Target, a ferredoxin from Actinomycetes: MADRWRVEVDRSVCIGSGMCVGAAPDGFRLDTARQSHPVAPEAEATESVLAAAEGCPVEAIILTAADSGEAVFPPED

Starting design, a 76-residue minibinder: SNKMRRIAKKILKAMVKFLSEGDIDRARTFAERIAGNPKVHKFLENLLKVLKDDEDKLSDIEKETLKIVIKVLAAQ

Predicted starting complex, target first:
């Protein structure tokens, strides 16, 4: 059974690199101002979603475990 | 902080990627968007710390990339 993550994007930090859409095109979209949005507020905990979060150079993507609320990304510190 | 250093390294890696692909325009645009975002700007201060702390670990292309980023920031 795959875990699920809550996906949020801090659009005040997002610089519109497009790396999230490139890594996880089913999980993220860019609006007309090139700001990233999650396609849905929750996503399956897949490697592609994690790769999108890790690949964002400004770490605008926030992942939390949907069941526990435990932080998945970004790392603390 | 460790977060600021981590993000500075990611910014450098992205710039190296764009330049290694020969996409100078993308690298320039990326640097300009970073410099123009006040919340992101403080990560740039940590780029100099990354250079200073990891200088021996940086490849020649990484060093040249950092010079370009610094020049773009100085033009602000």
């Amino acid at each position: 059974m795959a875990d699920r993550w809550r996906v949020e994007v801090d659009r005040s930090v997002c610089i519109g690199s497009g790396m999230c859409v490139g890594a996880a095109p089913d999980g993220f979209r860019l609006d007309t101002a090139r700001q990233s949005h999650p396609v849905a507020p929750e996503a399956e905990a897949t490697e592609s979603v994690l790769a999108a979060a890790e690949g964002c150079p400004v770490e605008a993507i926030i992942l939390t475990a949907a069941d526990s609320g435990e932080a998945v990304f970004p790392p603390e510190d | 902080s460790n977060k600021m250093r981590r993000i500075a390294k990611k910014i450098l890696k992205a710039m190296v990627k764009f330049l290694s692909e020969g996409d100078i325009d993308r690298a320039r645009t990326f640097a300009e968007r970073i410099a123009g975002n006040p919340k992101v700007h403080k990560f740039l201060e940590n780029l100099l710390k990354v250079l200073k702390d990891d200088e021996d670990k940086l490849s020649d292309i990484e060093k040249e990339t950092l010079k370009i980023v610094i020049k773009v920031l100085a033009a602000q």

The site on the target consists mostly of loop residues: S12, V13, I15, G16 and S17, then C56, P57, V58 and E59, and F73, P75, E76 and D77 near the end of the chain. Helices contribute M19 and E54, and a strand contributes R34.

All structures and effects on binding here are computed, and none has been tested by experiment. Each candidate makes one or more substitutions in the template, the best binder so far. The first template is the starting design, which cannot be placed on the target with confidence.

## Candidate 1: R33H

Before R33H goes on an order sheet, is it predicted to hurt binding?

Result: Yes, predicted binding suffers. In binder helix 2, a long, positive arginine becomes a shorter, mostly neutral histidine. Neither version has a reliable pose, so contacts cannot explain the loss.

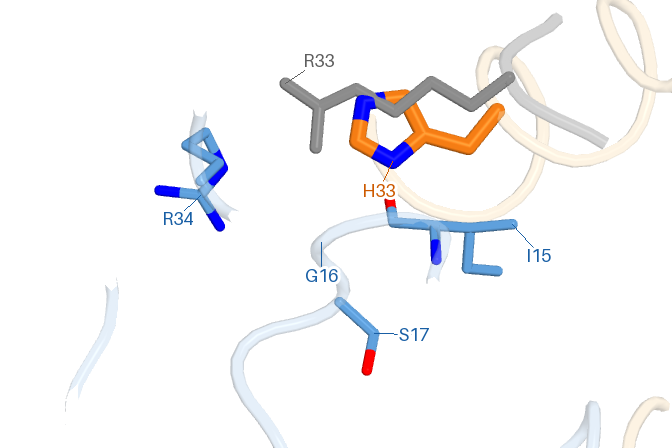
R33H near target I15, G16, S17 and R34, with the old side chain in gray, the new one in orange and target residues in blue. Here and below, any dashes link polar atoms that lie close in one sampled model; a bond that most other predictions lack is treated as absent in the text.

## Candidate 2: K10W

If the K10W variant were built, would it be expected to beat the template?

Result: Probably not; it is predicted to fall short. A bulky aromatic ring replaces a flexible, charged side chain in binder helix 1. The binder's placement is uncertain before and after, leaving the cause open.

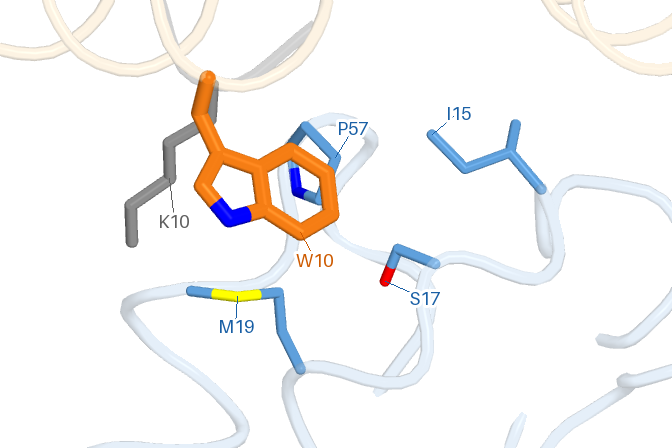
K10W with target I15, S17, M19 and P57, the old binder laid onto the new pose.

## Candidate 3: R6S

Does R6S do anything to modelled binding?

Result: Yes, it weakens it in the model. Serine removes a positive charge from binder helix 1 and generally favors helices less than arginine does. Neither design offers trustworthy contacts to show what matters here.

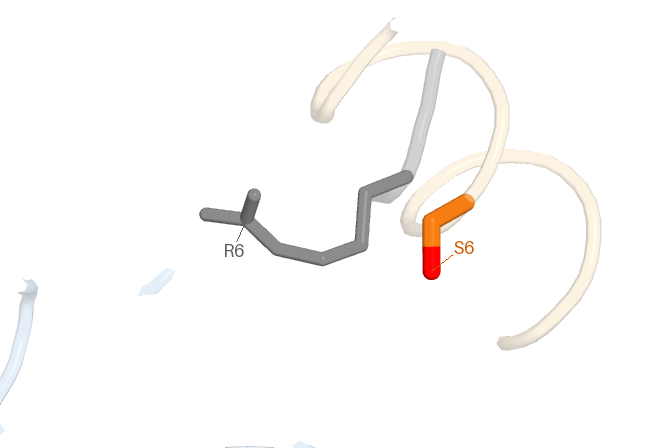
R6S with the old binder laid onto the new pose and no target residue close enough to draw.

## Candidate 4: R33V

Up, down or flat: predicted binding after R33V?

Result: Down. The binder still has no settled pose. Valine and histidine both fall short at this helix 2 position, which may mean that arginine's length, charge or preference for helices is useful.

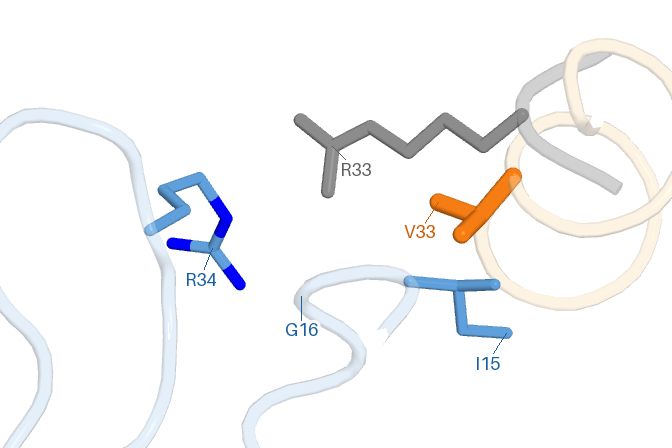
R33V beside target I15, G16 and R34.

## Candidate 5: N37G

How is the N37G variant expected to bind compared with the template?

Result: It is expected to bind more weakly. Glycine removes an amide capable of hydrogen bonding from a binder loop and frees its backbone. Without a dependable pose, the loss cannot be traced to a contact.

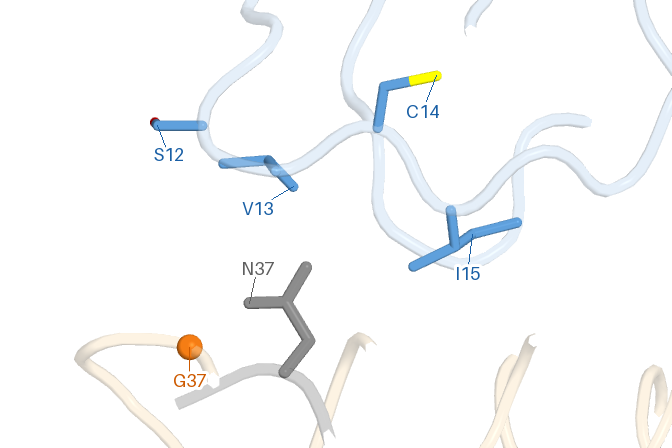
N37G beside target S12, V13, C14 and I15.

## Candidate 6: F30N

Before F30N is ordered, should we expect it to harm binding?

Result: No, the prediction is essentially neutral. The template gives no reliable contacts for F30 in binder helix 2, while the smaller, polar N30 can be placed and just grazes target I15 and S17. That light touch brings no clear advantage, and the substitution is not kept.

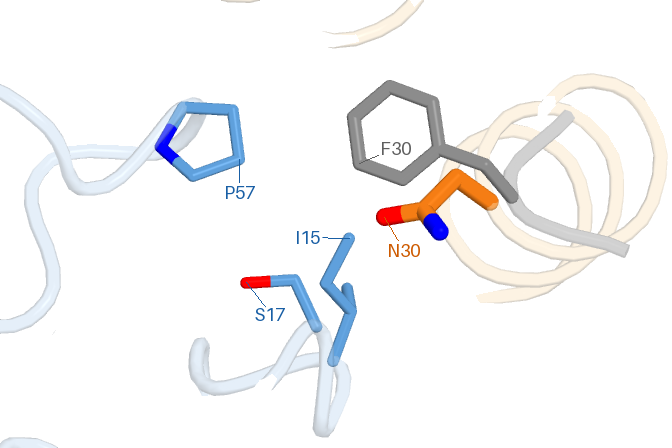
F30N beside target I15, S17 and P57.

## Candidate 7: R6Y + I11N + R33W + V40L

Would a binder built with R6Y + I11N + R33W + V40L be predicted to outdo the template?

Result: Probably not; its computed binding is weaker. The binder trades arginines for aromatics in helices 1 and 2, loses a hydrophobic side chain in helix 1 and gains a longer one in a loop. Its pose remains uncertain, and no single substitution can be blamed.

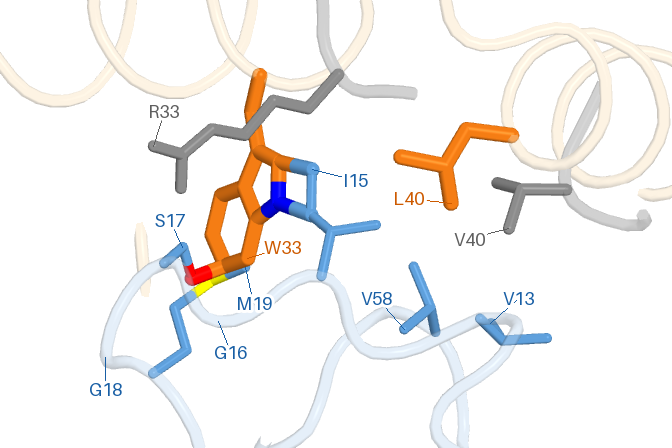
R33W and V40L with target V13, I15, G16, S17, G18, M19 and V58.

## Candidate 8: K3Y

Does K3Y change predicted binding at all?

Result: Yes, predicted binding weakens. Tyrosine replaces a positive charge near the start of binder helix 1. Neither design docks convincingly, so the interface offers no explanation.

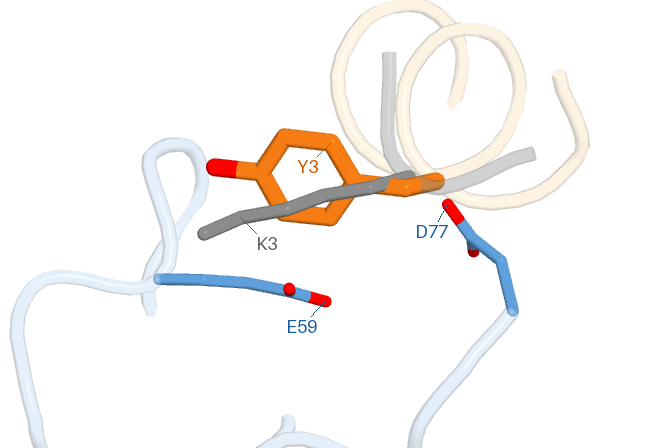
K3Y near target E59 and D77.

## Candidate 9: I7E

Does modelled binding go up, go down or stay flat after I7E?

Result: Down. A hydrophobic side chain in binder helix 1 becomes a negative one. Glutamate could be costly to bury or unwelcome near this acidic target, but there is no secure pose to support either idea.

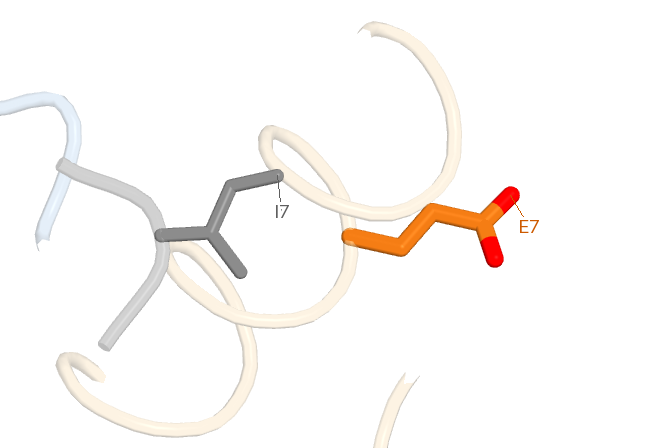
I7E with the old binder laid onto the new pose and no target residue near enough to show.

## Candidate 10: N2Y

How does the N2Y variant compare with the template in computed binding?

Result: It is predicted to bind about as well. A large ring replaces a small amide at the start of binder helix 1, and the placement stays unresolved. The template keeps N2.

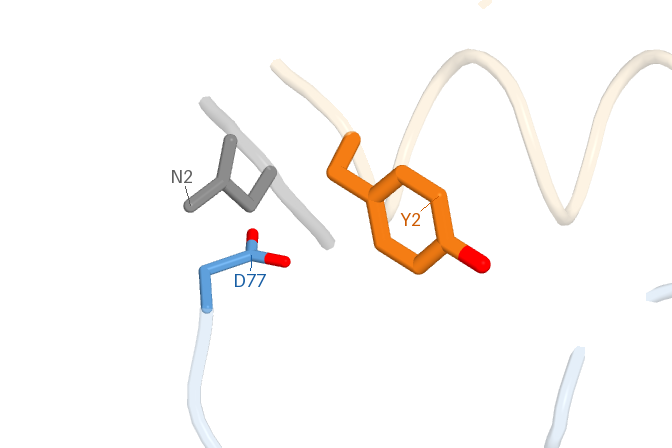
N2Y near target D77.

## Candidate 11: R6W

Before R6W goes out for synthesis, is it expected to cost any binding?

Result: Yes, modelled binding suffers, again with no reliable contacts to compare. Small serine and large tryptophan both do worse at this helix 1 position, suggesting that losing arginine matters more than the size of its replacement.

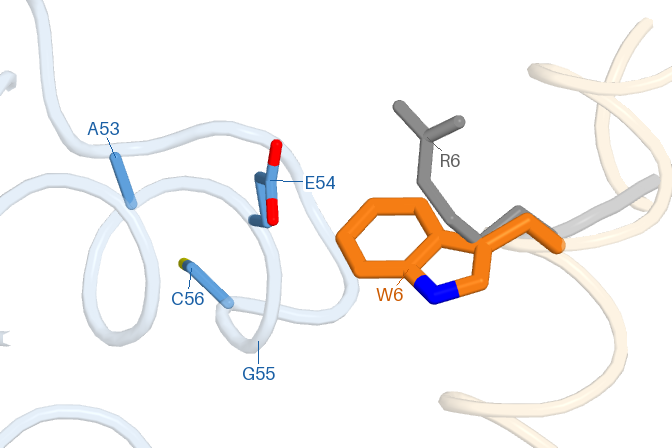
R6W with target A53, E54, G55 and C56, the old binder laid onto the new pose.

## Candidate 12: N37M

Assuming the N37M variant were made, should we expect it to beat the template?

Result: Probably not; it is predicted to bind less well, and its pose is just as uncertain. Methionine, like glycine, lacks asparagine's polar amide, so that group may be useful in this binder loop. The starting design remains the template.

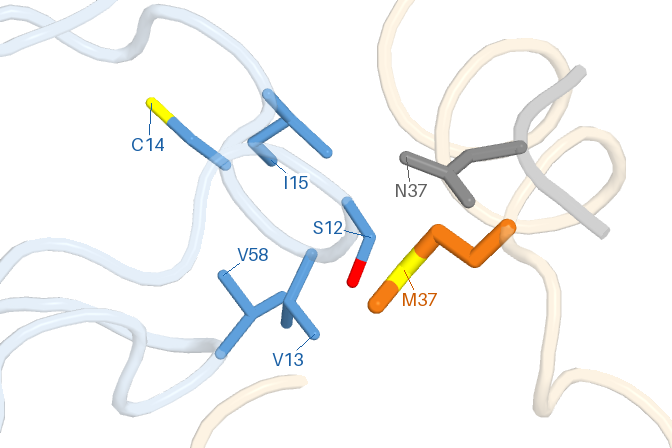
N37M beside target S12, V13, C14, I15 and V58.

## Candidate 13: V40L

Does V40L on its own do anything to computed binding?

Result: Yes, it strengthens it in the model. The previously unplaced binder now has a defined pose, with its loop residue L40 resting against target V13 and V58. Leucine reaches farther than valine, which plausibly lets it bridge these hydrophobic side chains from separate target loops.

V40L is carried forward. It also appears in the weaker candidate 7, showing how a helpful substitution can be masked by its companions.

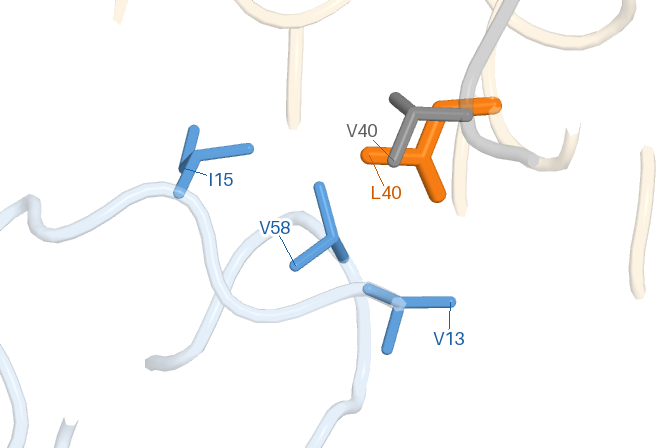
V40L beside target V13, I15 and V58.

## Candidate 14: I34V

Up, down or flat: where does predicted binding go with I34V?

Result: Up. In binder helix 2, I34 packs against target I15 and V58, whereas the shorter V34 only brushes them. Binder K39 also loses its packing against target V13.

These reduced contacts do not explain the gain. A smaller side chain might ease crowding, but that is conjecture. I34V joins V40L in the template.

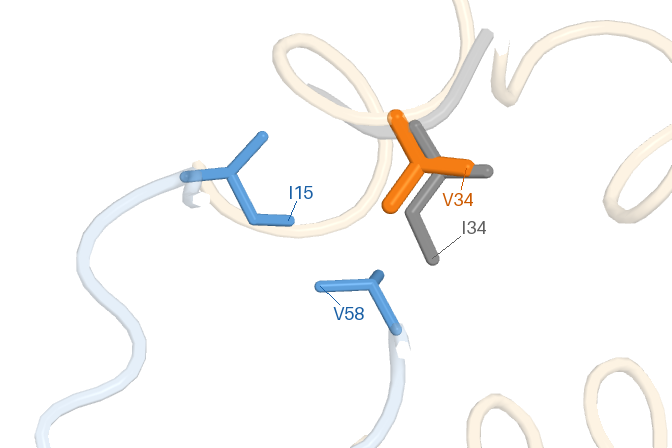
I34V beside target I15 and V58.

## Candidate 15: F30I

How is the F30I variant predicted to bind relative to the template?

Result: It is predicted to bind far more tightly. In binder helix 2, F30 lies against target I15, S17 and P57, and I30 keeps the contacts with I15 and S17. Elsewhere, new packing appears between binder I7 and target V58, binder I11 and target P57, and binder R26 and target R34. Binder R33 also no longer sits close to the like charge of target R34.

A reasonable inference is that removing the bulky ring lets helix 1 settle onto the target while isoleucine preserves hydrophobic contact. Smaller but polar asparagine gives no gain here, although it is tested on an earlier template. F30I is carried forward.

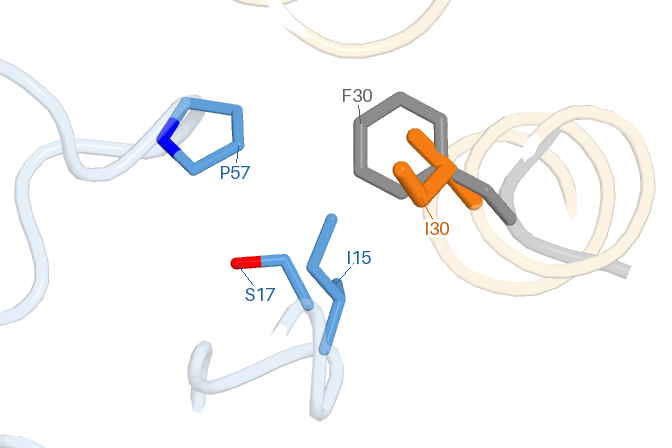
F30I beside target I15, S17 and P57.

## Candidate 16: N2K

Before N2K is added to an order, does the model say it hurts binding?

Result: No, it is predicted to be essentially neutral. N2 in binder helix 1 only skims target D77, and K2 has no consistent target contact. As with tyrosine, the position seems to matter little, and a nearby acid does not guarantee lysine a salt bridge. The template is unchanged.

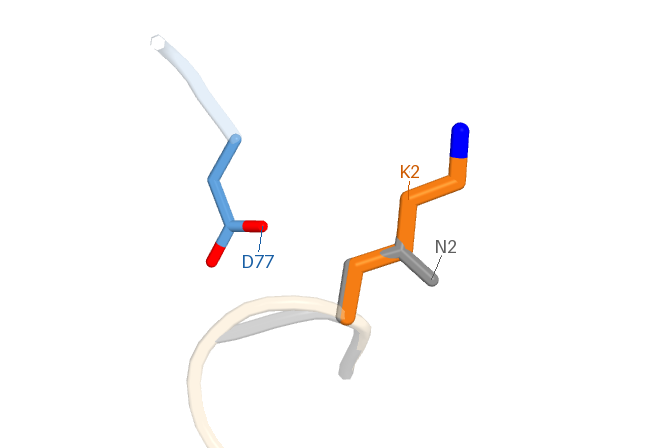
N2K near target D77.

## Candidate 17: R5K + K17F + R28I + F43Y

If R5K + K17F + R28I + F43Y were built, would it be expected to bind better than the template?

Result: Most likely, yes; predicted binding improves. In binder helix 1, K17 makes only glancing contact with target M19, while F17 packs against it. An aromatic ring suits methionine's nonpolar, sulfur-containing side chain.

Binder positions 5, 28 and 43, in helices 1, 2 and 3 respectively, have no lasting target contact before or after. K17F is the visible change at the interface, but it is not tested alone, and the others could act through the binder's fold. The gain belongs to the group, and all four are kept.

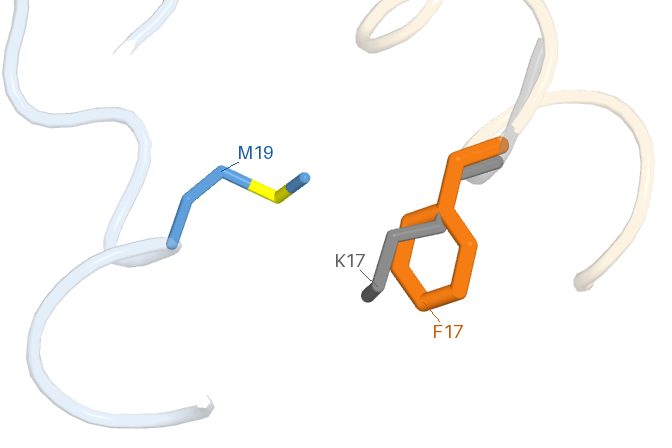
K17F beside target M19.

## The best design

The best design overall is candidate 17: SNKMKRIAKKILKAMVFFLSEGDIDRAITIAERVAGNPKLHKYLENLLKVLKDDEDKLSDIEKETLKIVIKVLAAQ

It carries R5K + K17F + R28I + F30I + I34V + V40L + F43Y. Its predicted binding is far better than that of the starting design, and its interface is modelled with confidence.

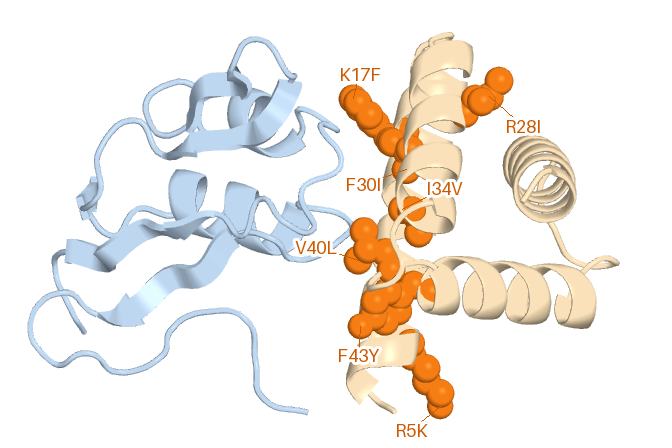
The whole final complex, with the target in pale blue, the binder in pale orange and side chains that differ from the start as orange spheres.

## What this target wants from a binder

The predictions favor aliphatic side chains over the target's hydrophobic loop residues. Binder L40 spans target V13 and V58, and in the final model binder I30 and V34 both rest on target I15. From binder helix 1, I7 meets target V58 and E59, while binder I11 and A14 cover target P57. Size matters in both directions: leucine beats valine at binder position 40, valine beats isoleucine at 34, and isoleucine beats phenylalanine by a large margin at 30. Aromatic rings find a place at target M19, against which binder F17 and F18 pack.

Around this patch, the models favor keeping positive and polar side chains. Binder R6 and K10 form salt bridges with target E59, with R6 also packing against target P75 and K10 hydrogen bonding to the backbone of target E54. Binder R33 and N37 hydrogen bond to the backbones of target I15 and S12, respectively. Binder K39 hydrogen bonds to target S12 and again lies against target V13.

The predictions argue against the replacements tried at binder R6, I7, K10, R33 and N37. The final contacts suggest why, though those losses arise in designs with uncertain poses. K3Y is also disfavored, for no clear reason, and neither substitution at binder position 2 helps. Positive charge deserves care near target R34, where binder R26 still sits close to a like charge and no alternative has been tested.